# Designing a minibinder against a Gaiella hydrolase

The target is an SGNH/GDSL hydrolase family protein from Gaiella sp.: MVALGRSEPLWLALGDSTAQGIGASAFDRGWVGQLHGLMVADGREWRVVNLSQSGGRVRDVIGDQLPLARRLALEPALITVAVGANDLRPNRRDDLAADLETLTAVLPAGTVLGTIPGRPKTVAPFNELVRAWASRLDLRVAETGGAIIPPWRGKLAADWFHPNDVGYAMWARAFADALDMP

The starting binder has 63 residues: MIFFAYLFKSKDVKDKAELIKKALKEFKHLEEGDYIIVDDSIFEVKKDKNGKLKAVKVRDLED

In silico complex, binder last:
Amino acid sequence: MVALGRSEPLWLALGDSTAQGIGASAFDRGWVGQLHGLMVADGREWRVVNLSQSGGRVRDVIGDQLPLARRLALEPALITVAVGANDLRPNRRDDLAADLETLTAVLPAGTVLGTIPGRPKTVAPFNELVRAWASRLDLRVAETGGAIIPPWRGKLAADWFHPNDVGYAMWARAFADALDMP
Amino acid sequence: MIFFAYLFKSKDVKDKAELIKKALKEFKHLEEGDYIIVDDSIFEVKKDKNGKLKAVKVRDLED
């Protein structure tokens, strides 16, 4: 492992472009950076290793990010996963339920898994599965799938797809709530 | 204290040097002292004498 001999506990951030803060003005204005700020304000400093991938799908967390964390010999005290939006295309959607089942089965207990953002009718069946599997497998759920409520003006980036700073604040709060933070 | 390591992959580029250039260009939030993971190798982000970001290989990952 590259020298992480610091005393702060390790937070492993997995997922897609949202974990990279795409759409935000700076990293500390994406949801990972904003959540870290909330944690520091609550008296908890963390070392963050962010293995997220732009365009990442559920199977990329399973097949790339988690194995890489093992190859790096990471010992995280916190794992967050925000993924699934890139799986909602029609030609990918047939595999999504099975991929989510695999993901929840391989994630360590205590991992915080975000619900999938998208049109309510599209994502509801998948997010119900996420909640059910998480409950059985001692995972926490962050309700990111409904965190950004209409109207969307002022909450999305210029691409009208990724959250901006304001939208990411809502995602950061969803993760903070899942961690029982005030 | 925030410490970052980023996994970068691109389906459009197979040459590692081009992948590194693409990663440094696309990760808008990179700072000196961060790491990027490109293919099976770990690079540390450093600044050259002109203040421009570069990647210096730390090691290859084990199987």
């Amino acid at each position: 492992m590259v020298a992480l001999g610091r005393s702060e506990p390790l937070w492993l951030a997995l997922g897609d472009s949202t974990a990279q803060g795409i759409g935000a003005s700076a990293f500390d204005r994406g949801w990972v950076g904003q959540l870290h700020g909330l944690m520091v304000a609550d008296g908890r400093e963390w070392r963050v290793v962010n293995l997220s991938q732009s365009g990442g799908r559920v199977r990329d967390v399973i097949g790339d990010q988690l194995p890489l964390a093992r190859r790096l010999a990471l010992e995280p005290a916190l794992i967050t996963v925000a993924v699934g939006a890139n799986d909602l295309r029609p030609n990918r959607r047939d595999d999504l339920a099975a991929d989510l089942e695999t993901l929840t089965a391989v994630l360590p207990a205590g991992t915080v898994l975000g619900t999938i953002p998208g049109r309510p009718k599209t994502v509801a069946p998948f997010n119900e599965l996420v909640r059910a599997w998480a409950s059985r497998l001692d995972l926490r759920v962050a309700e990111t799938g409904g965190a950004i409520i209409p109207p969307w003006r002022g909450k999305l980036a210029a691409d009208w797809f990724h959250p901006n700073d304001v939208g990411y604040a809502m995602w950061a709060r969803a993760f903070a709530d899942a961690l029982d933070m005030p | 204290m925030i410490f970052f390591a980023y996994l970068f992959k691109s389906k459009d580029v197979k040459d590692k040097a081009e992948l590194i250039k693409k990663a440094l260009k696309e990760f808008k939030h990179l700072e000196e002292g961060d790491y990027i993971i490109v293919d099976d190798s770990i690079f540390e982000v450093k600044k050259d004498k002109n203040g421009k970001l570069k990647a210096v290989k730390v090691r290859d990952l084990e199987d």

The site includes a target strand, R47 to N50, nearby loops, and helical residues such as D64, L68 and R71. All structures and binding outcomes here come from computation, not measurement. Each mutant is built on and compared with the incumbent, the best design so far. The starting design has no reliably predicted placement on the target.

## The binder's first strand

Problem 1. What is your best estimate: does A5I strengthen, weaken or preserve binding?

Solution. It roughly preserves it, by this estimate, and the incumbent stays. Neither version docks convincingly, so the larger side chain cannot be judged by its contacts.

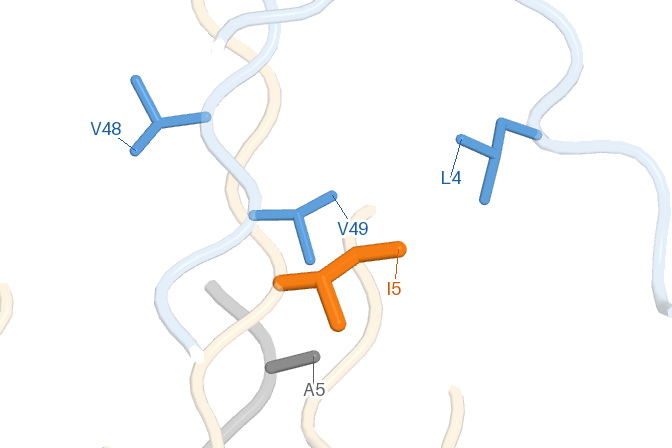
A5I near target L4, V48 and V49, with the old side chain gray, the new one orange and target residues blue. These views use one predicted model apiece and draw its polar contacts as dashes; some don't hold up in repeat predictions, and the text doesn't count them.

Problem 2. Is predicted binding preserved, improved or reduced following F3Y/L7A/L61Y/E62D?

Solution. Reduced, and the mutant is dropped. Its placement remains uncertain, leaving no dependable contacts to explain the decline.

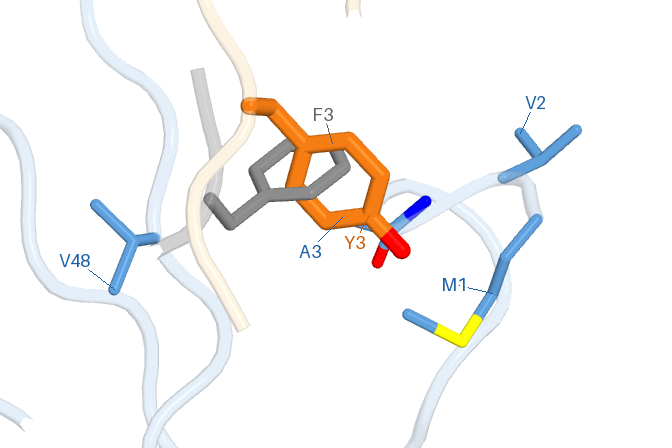
F3Y near target M1, V2, A3 and V48, with the old binder laid onto the new pose.

Problem 3. Explain briefly how M1L/F3E/Y6V/I37L changes binding.

Solution. It erodes predicted binding and is discarded. Three mutations alter the first strand and one the second, but with docking unresolved, none can be singled out.

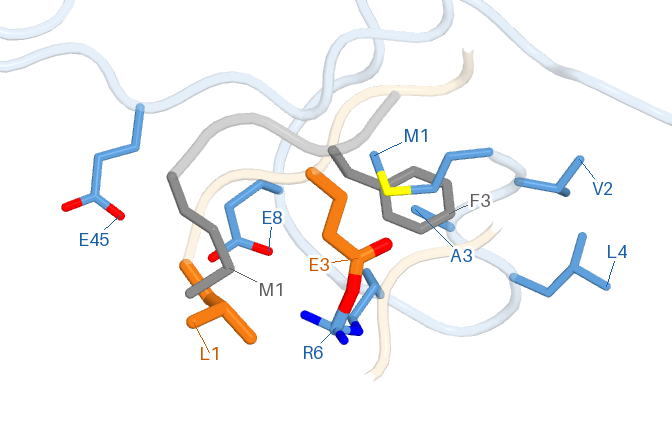
F3E and M1L near target residues including M1, V2, A3 and R6.

Problem 4. How would M1Q/F4Y/K9F change engagement with the target?

Solution. It weakens modelled engagement, so the starting design stays. Position 4 remains aromatic, and there is still no trustworthy complex to interpret.

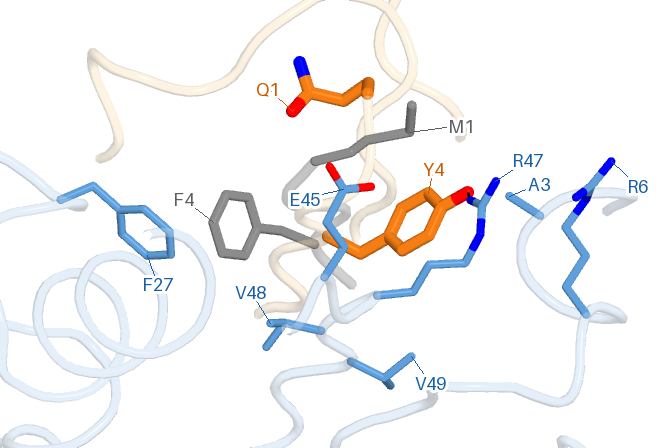
F4Y and M1Q near target residues including F27, R47, V48 and V49.

Problem 5. Is the F4N mutant expected to keep, gain or lose binding?

Solution. It is likely to gain, and becomes the incumbent. A credible pose appears, with binder N4 hydrogen-bonding to target N50 and resting against both N50 and F27. An amide can donate and accept hydrogen bonds, so it plausibly suits this polar neighbor better than a bulky ring.

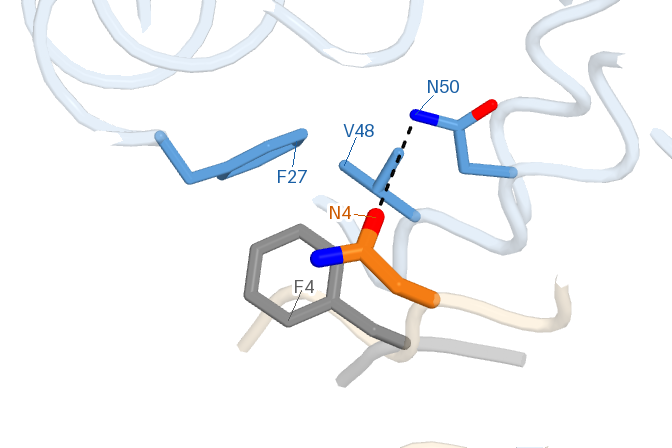
F4N with target F27, V48 and N50.

## Between the target's strand and helix

Problem 6. Would you estimate that A5I/E31Q/E62D strengthens, weakens or preserves binding?

Solution. It strengthens it, by this estimate, and all three carry forward. Binder I5 keeps alanine's backbone hydrogen bond to target N50 and adds packing against target M1, V49 and L51. Binder D62 forms a salt bridge with target R71, which glutamate only grazed, while Q31 makes no lasting contact. Target L68 exchanges binder L7 for L61 as a partner.

Credit cannot be divided, although A5I, neutral earlier, may help once the strand is seated.

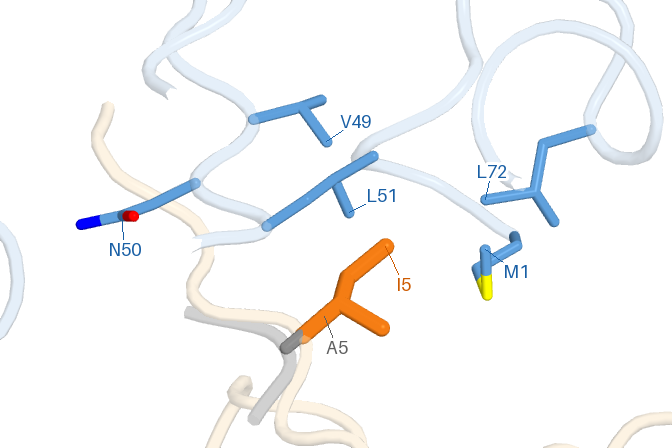
A5I with target M1, V49, N50, L51 and L72.

Problem 7. Does I37M leave predicted binding preserved, improved or reduced?

Solution. Reduced, so isoleucine stays. Both side chains, on the binder's second strand, lie against target L68. Binder L7 regains that residue, but L61 loses it, and I5 loses target V49. The longer, flexible methionine may unsettle its neighbors.

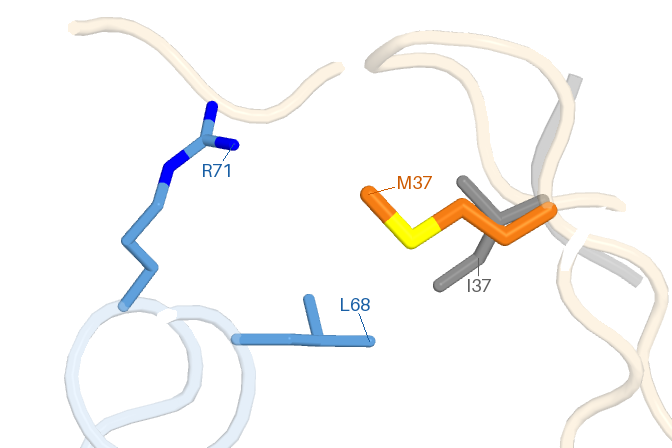
I37M with target L68 and R71.

Problem 8. What does L7I do to binding?

Solution. It boosts predicted binding and is adopted. Leucine only brushed target Q53 and D64, whereas isoleucine settles against Q53 and L68. Branching near the backbone favors strands and probably improves the fit, even though binder N4 stops packing against target N50, and binder I37 against L68.

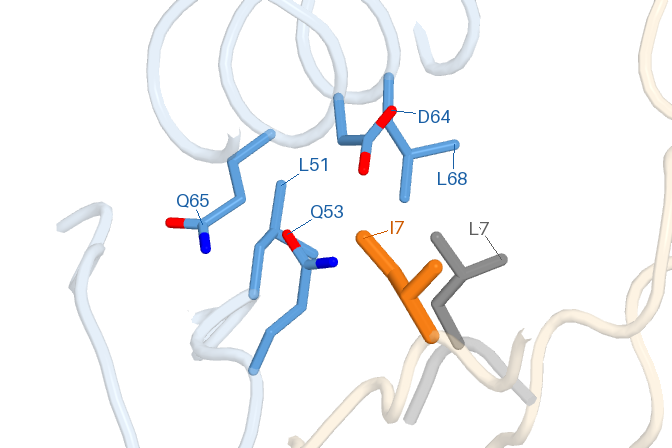
L7I with target L51, Q53, D64, Q65 and L68.

## Around the rim of the interface

Problem 9. How would M1L/Y6L/K9R/D40G alter the binder's engagement?

Solution. It greatly weakens modelled engagement and is rejected. No reliable pose survives. In the incumbent, binder M1 hydrogen-bonds through its backbone to target H36, W46 and V48, and Y6 leans on target Q20. Binder K9 and D40 form salt bridges with target D64 and R71, respectively. Arginine keeps the charge at position 9 but glycine removes it at 40, making D40G a plausible, unisolated cause.

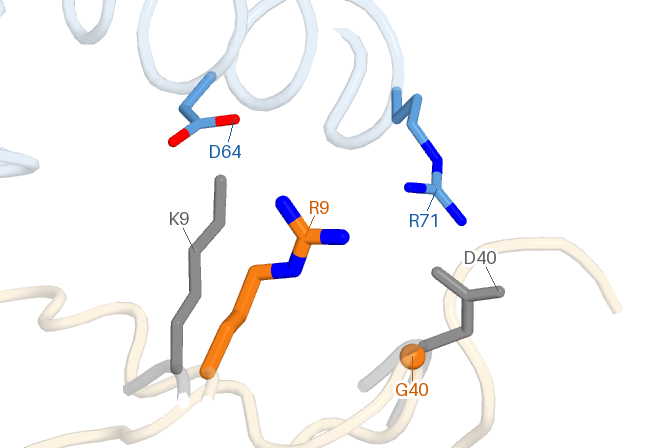
K9R and D40G near target D64 and R71, with the mutant laid onto the earlier design's pose.

Problem 10. Should we expect F3T/V13E/F27Y/I37V to keep, gain or lose binding?

Solution. It is likely to gain, and takes over as incumbent. Binder T3 gives up the ring's contact with target A3 but retains backbone hydrogen bonds to target V48 and N50, suggesting that strand pairing matters more here than bulk. Binder V37 packs against target L68, which isoleucine had come to touch only lightly. Binder Y27 grazes target Q20 and now S54, while E13 has no steady contact.

Target F27 trades binder I2 and N4 for Q31, and binder M1 loses its bond to target W46. No single mutation can claim the gain.

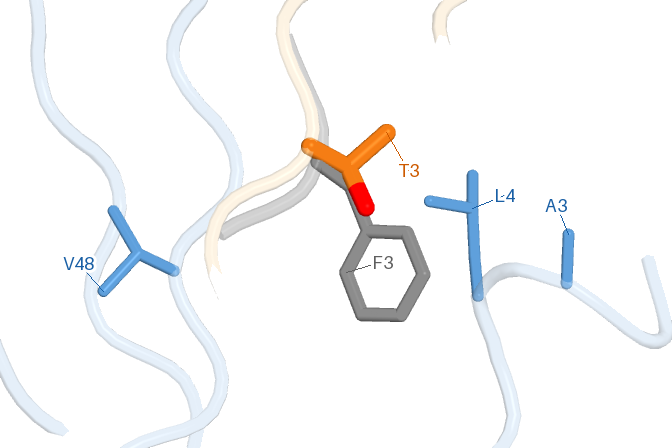
F3T with target A3, L4 and V48.

Problem 11. By your best estimate, does L61Q strengthen, weaken or preserve binding?

Solution. It weakens it, by this estimate, and is dropped. Leucine in this binder loop covers target R71 and L72, but glutamine holds no stable contact. Binder I2 regains target F27, while Q31 loses it, H29 loses its bond to target G21, and D63 its salt bridge to R71. A nonpolar side chain seems to anchor this end against leucine and arginine's hydrocarbon stem.

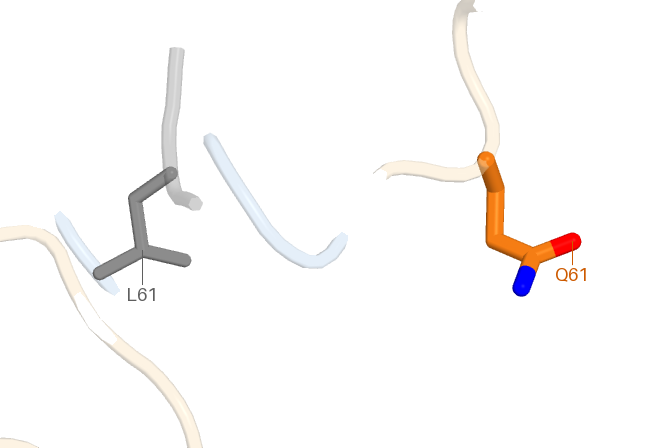
L61Q, with the old binder laid onto the new pose and no target residue close enough to draw.

Problem 12. Is modelled binding preserved, improved or reduced after A17V/H29Q?

Solution. Roughly preserved, so the incumbent stands. Binder position 17, in the helix, makes no steady contact either way. Binder H29 hydrogen-bonds to the backbone of target G21 and lies against A26 and F27, whereas glutamine keeps only F27. Binder M1 and Y6 also slip off target R6 and Q20. The contacts do not explain why these losses cost so little.

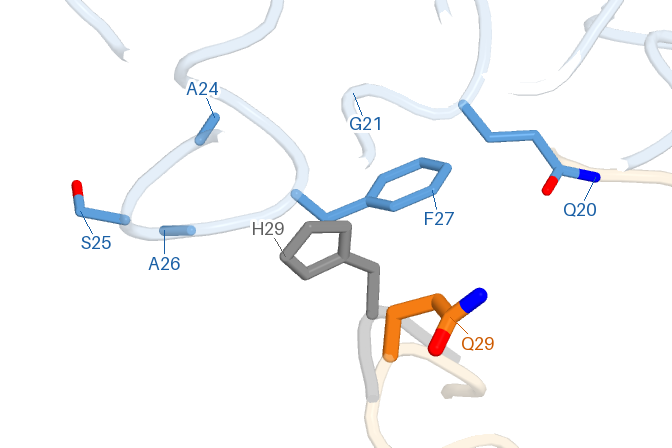
H29Q with target Q20, G21, A24, S25, A26 and F27.

Problem 13. Describe briefly how K16A/L30M affects binding.

Solution. It boosts predicted binding, and both mutations are kept. Neither position steadily touches the target, before or after. Binder H29 gains a hydrogen bond to the backbone of target A24, while Y6 loses its packing against target Q20. The benefit may be indirect, perhaps through the shape of the binder loop holding H29.

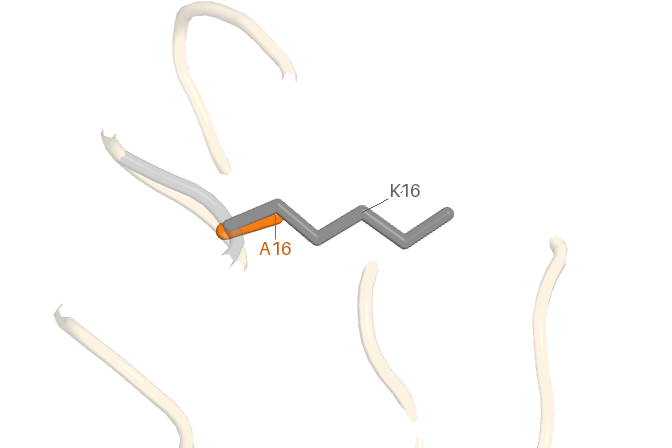
K16A, with no target residue close enough to draw.

## Along the paired strands

Problem 14. How would N4Q change engagement with the target?

Solution. It strengthens modelled engagement and is carried forward. Glutamine keeps the hydrogen bond to target N50, packs against that residue, and adds bonds to the backbone of target N50 and S52. Its extra methylene probably lets the amide reach these partners, outweighing binder M1's lost bond to target H36.

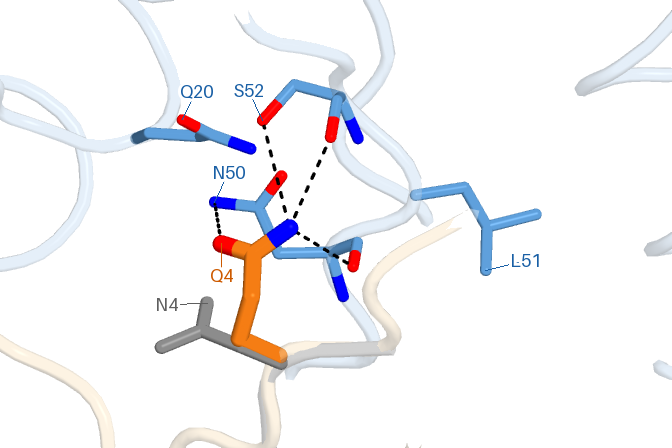
N4Q with target Q20, N50, L51 and S52.

Problem 15. Is I2V/T3M/Y6N/I7Q expected to keep, gain or lose binding?

Solution. It is likely to lose a great deal, and is discarded. Binder V2 still meets target H36 and V48, M3 keeps the backbone pairing, and N6 gains a hydrogen bond to target Q20. Binder I7 nestled among target L51, Q53, Q65 and L68; glutamine retains only L68 of these, while touching target D64 and bonding to its backbone. Binder Y27 also leaves target S54. The new hydrogen bonds may not repay the lost packing, though I7Q is not tested alone.

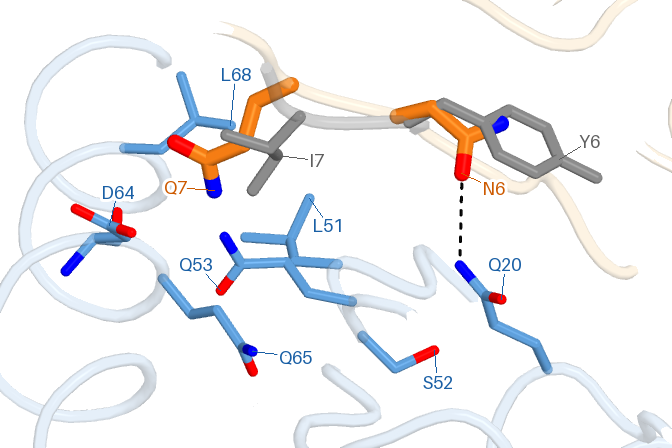
I7Q and Y6N with target Q20, L51, S52, Q53, D64, Q65 and L68.

Problem 16. What would you estimate for I2E/I5V/Y6F/Y35S: stronger, weaker or preserved binding?

Solution. Much weaker, by this estimate, and the incumbent remains. Docking becomes uncertain again. Previously, binder I2 covered target H36 and V48, I5 covered V49 and L51, and Y35 covered M1 and V2, while Y6 only skimmed Q20. Adding a charge at position 2 while shrinking 5 and 35 probably removes too much nonpolar contact.

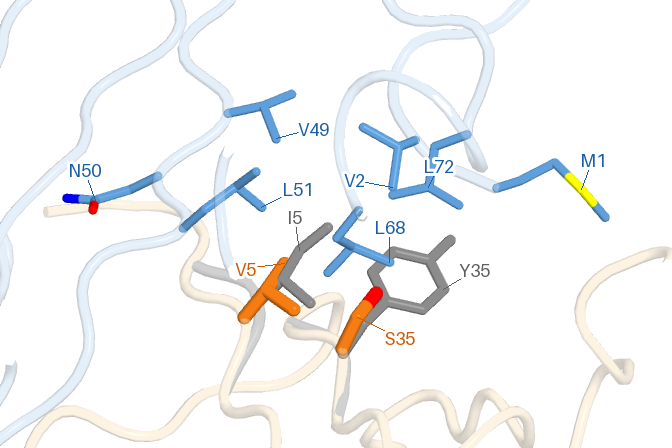
I5V and Y35S near target M1, V2, V49, N50, L51, L68 and L72, with the mutant laid onto the earlier design's pose.

Problem 17. Following M1K, is predicted binding preserved, improved or reduced?

Solution. Essentially preserved, and the incumbent stays. Lysine loses methionine's contact with target A3 but keeps the backbone hydrogen bond to target V48, which may be this position's main contribution.

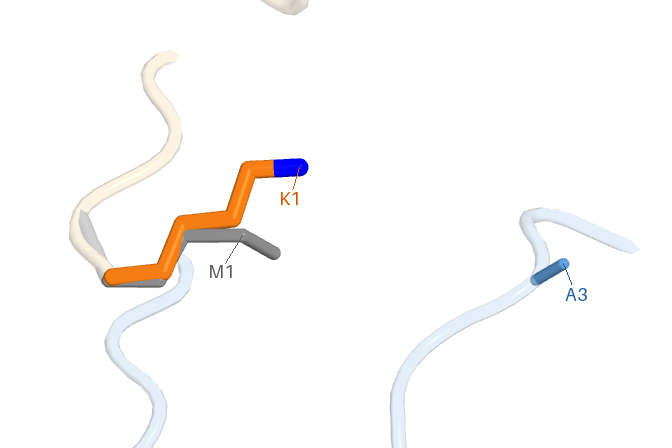
M1K with target A3.

## What the target wants

The best design overall is the mutant from Problem 14: MITQIYIFKSKDEKDAAELIKKALKEYKHMQEGDYIVVDDSIFEVKKDKNGKLKAVKVRDLDD

It carries F3T/F4Q/A5I/L7I/V13E/K16A/F27Y/L30M/E31Q/I37V/E62D, has a confidently modelled interface, and is predicted to bind far better than the start.

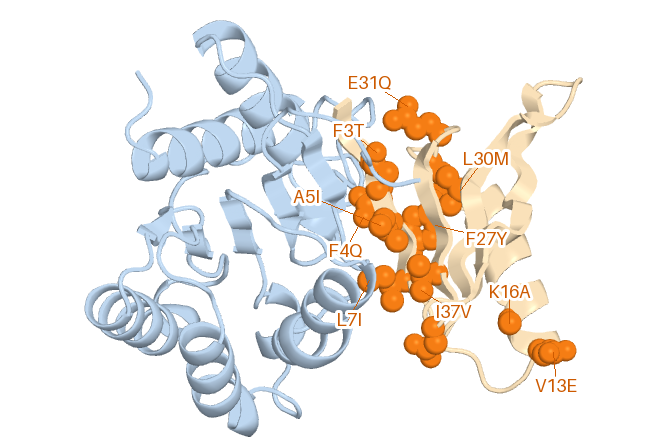
The final complex, with the target pale blue, the binder pale orange and side chains that differ from the start as orange spheres.

The predictions favor a binder strand whose positions 1, 3 and 5 pair through the backbone with target V48 and N50. Position 4 wants an amide, preferably glutamine, reaching target N50 and S52. Isoleucine suits position 5, against target V49 and L51, and position 7, against L51, Q53, Q65 and L68. Compact valine at 37 and leucine at 61 complete the packing around target L68, R71 and L72.

Supported less directly are binder I2 and Y35 as hydrophobic cover, and K9 and D40 as charged partners for target D64 and R71. Binder positions 1 and 29 appear more tolerant.

The predictions argue against aromatic bulk at binder position 4, methionine at 37, glutamine at 61, and combinations that trade nonpolar packing at 2, 5, 7 or 35 for smaller or more polar side chains.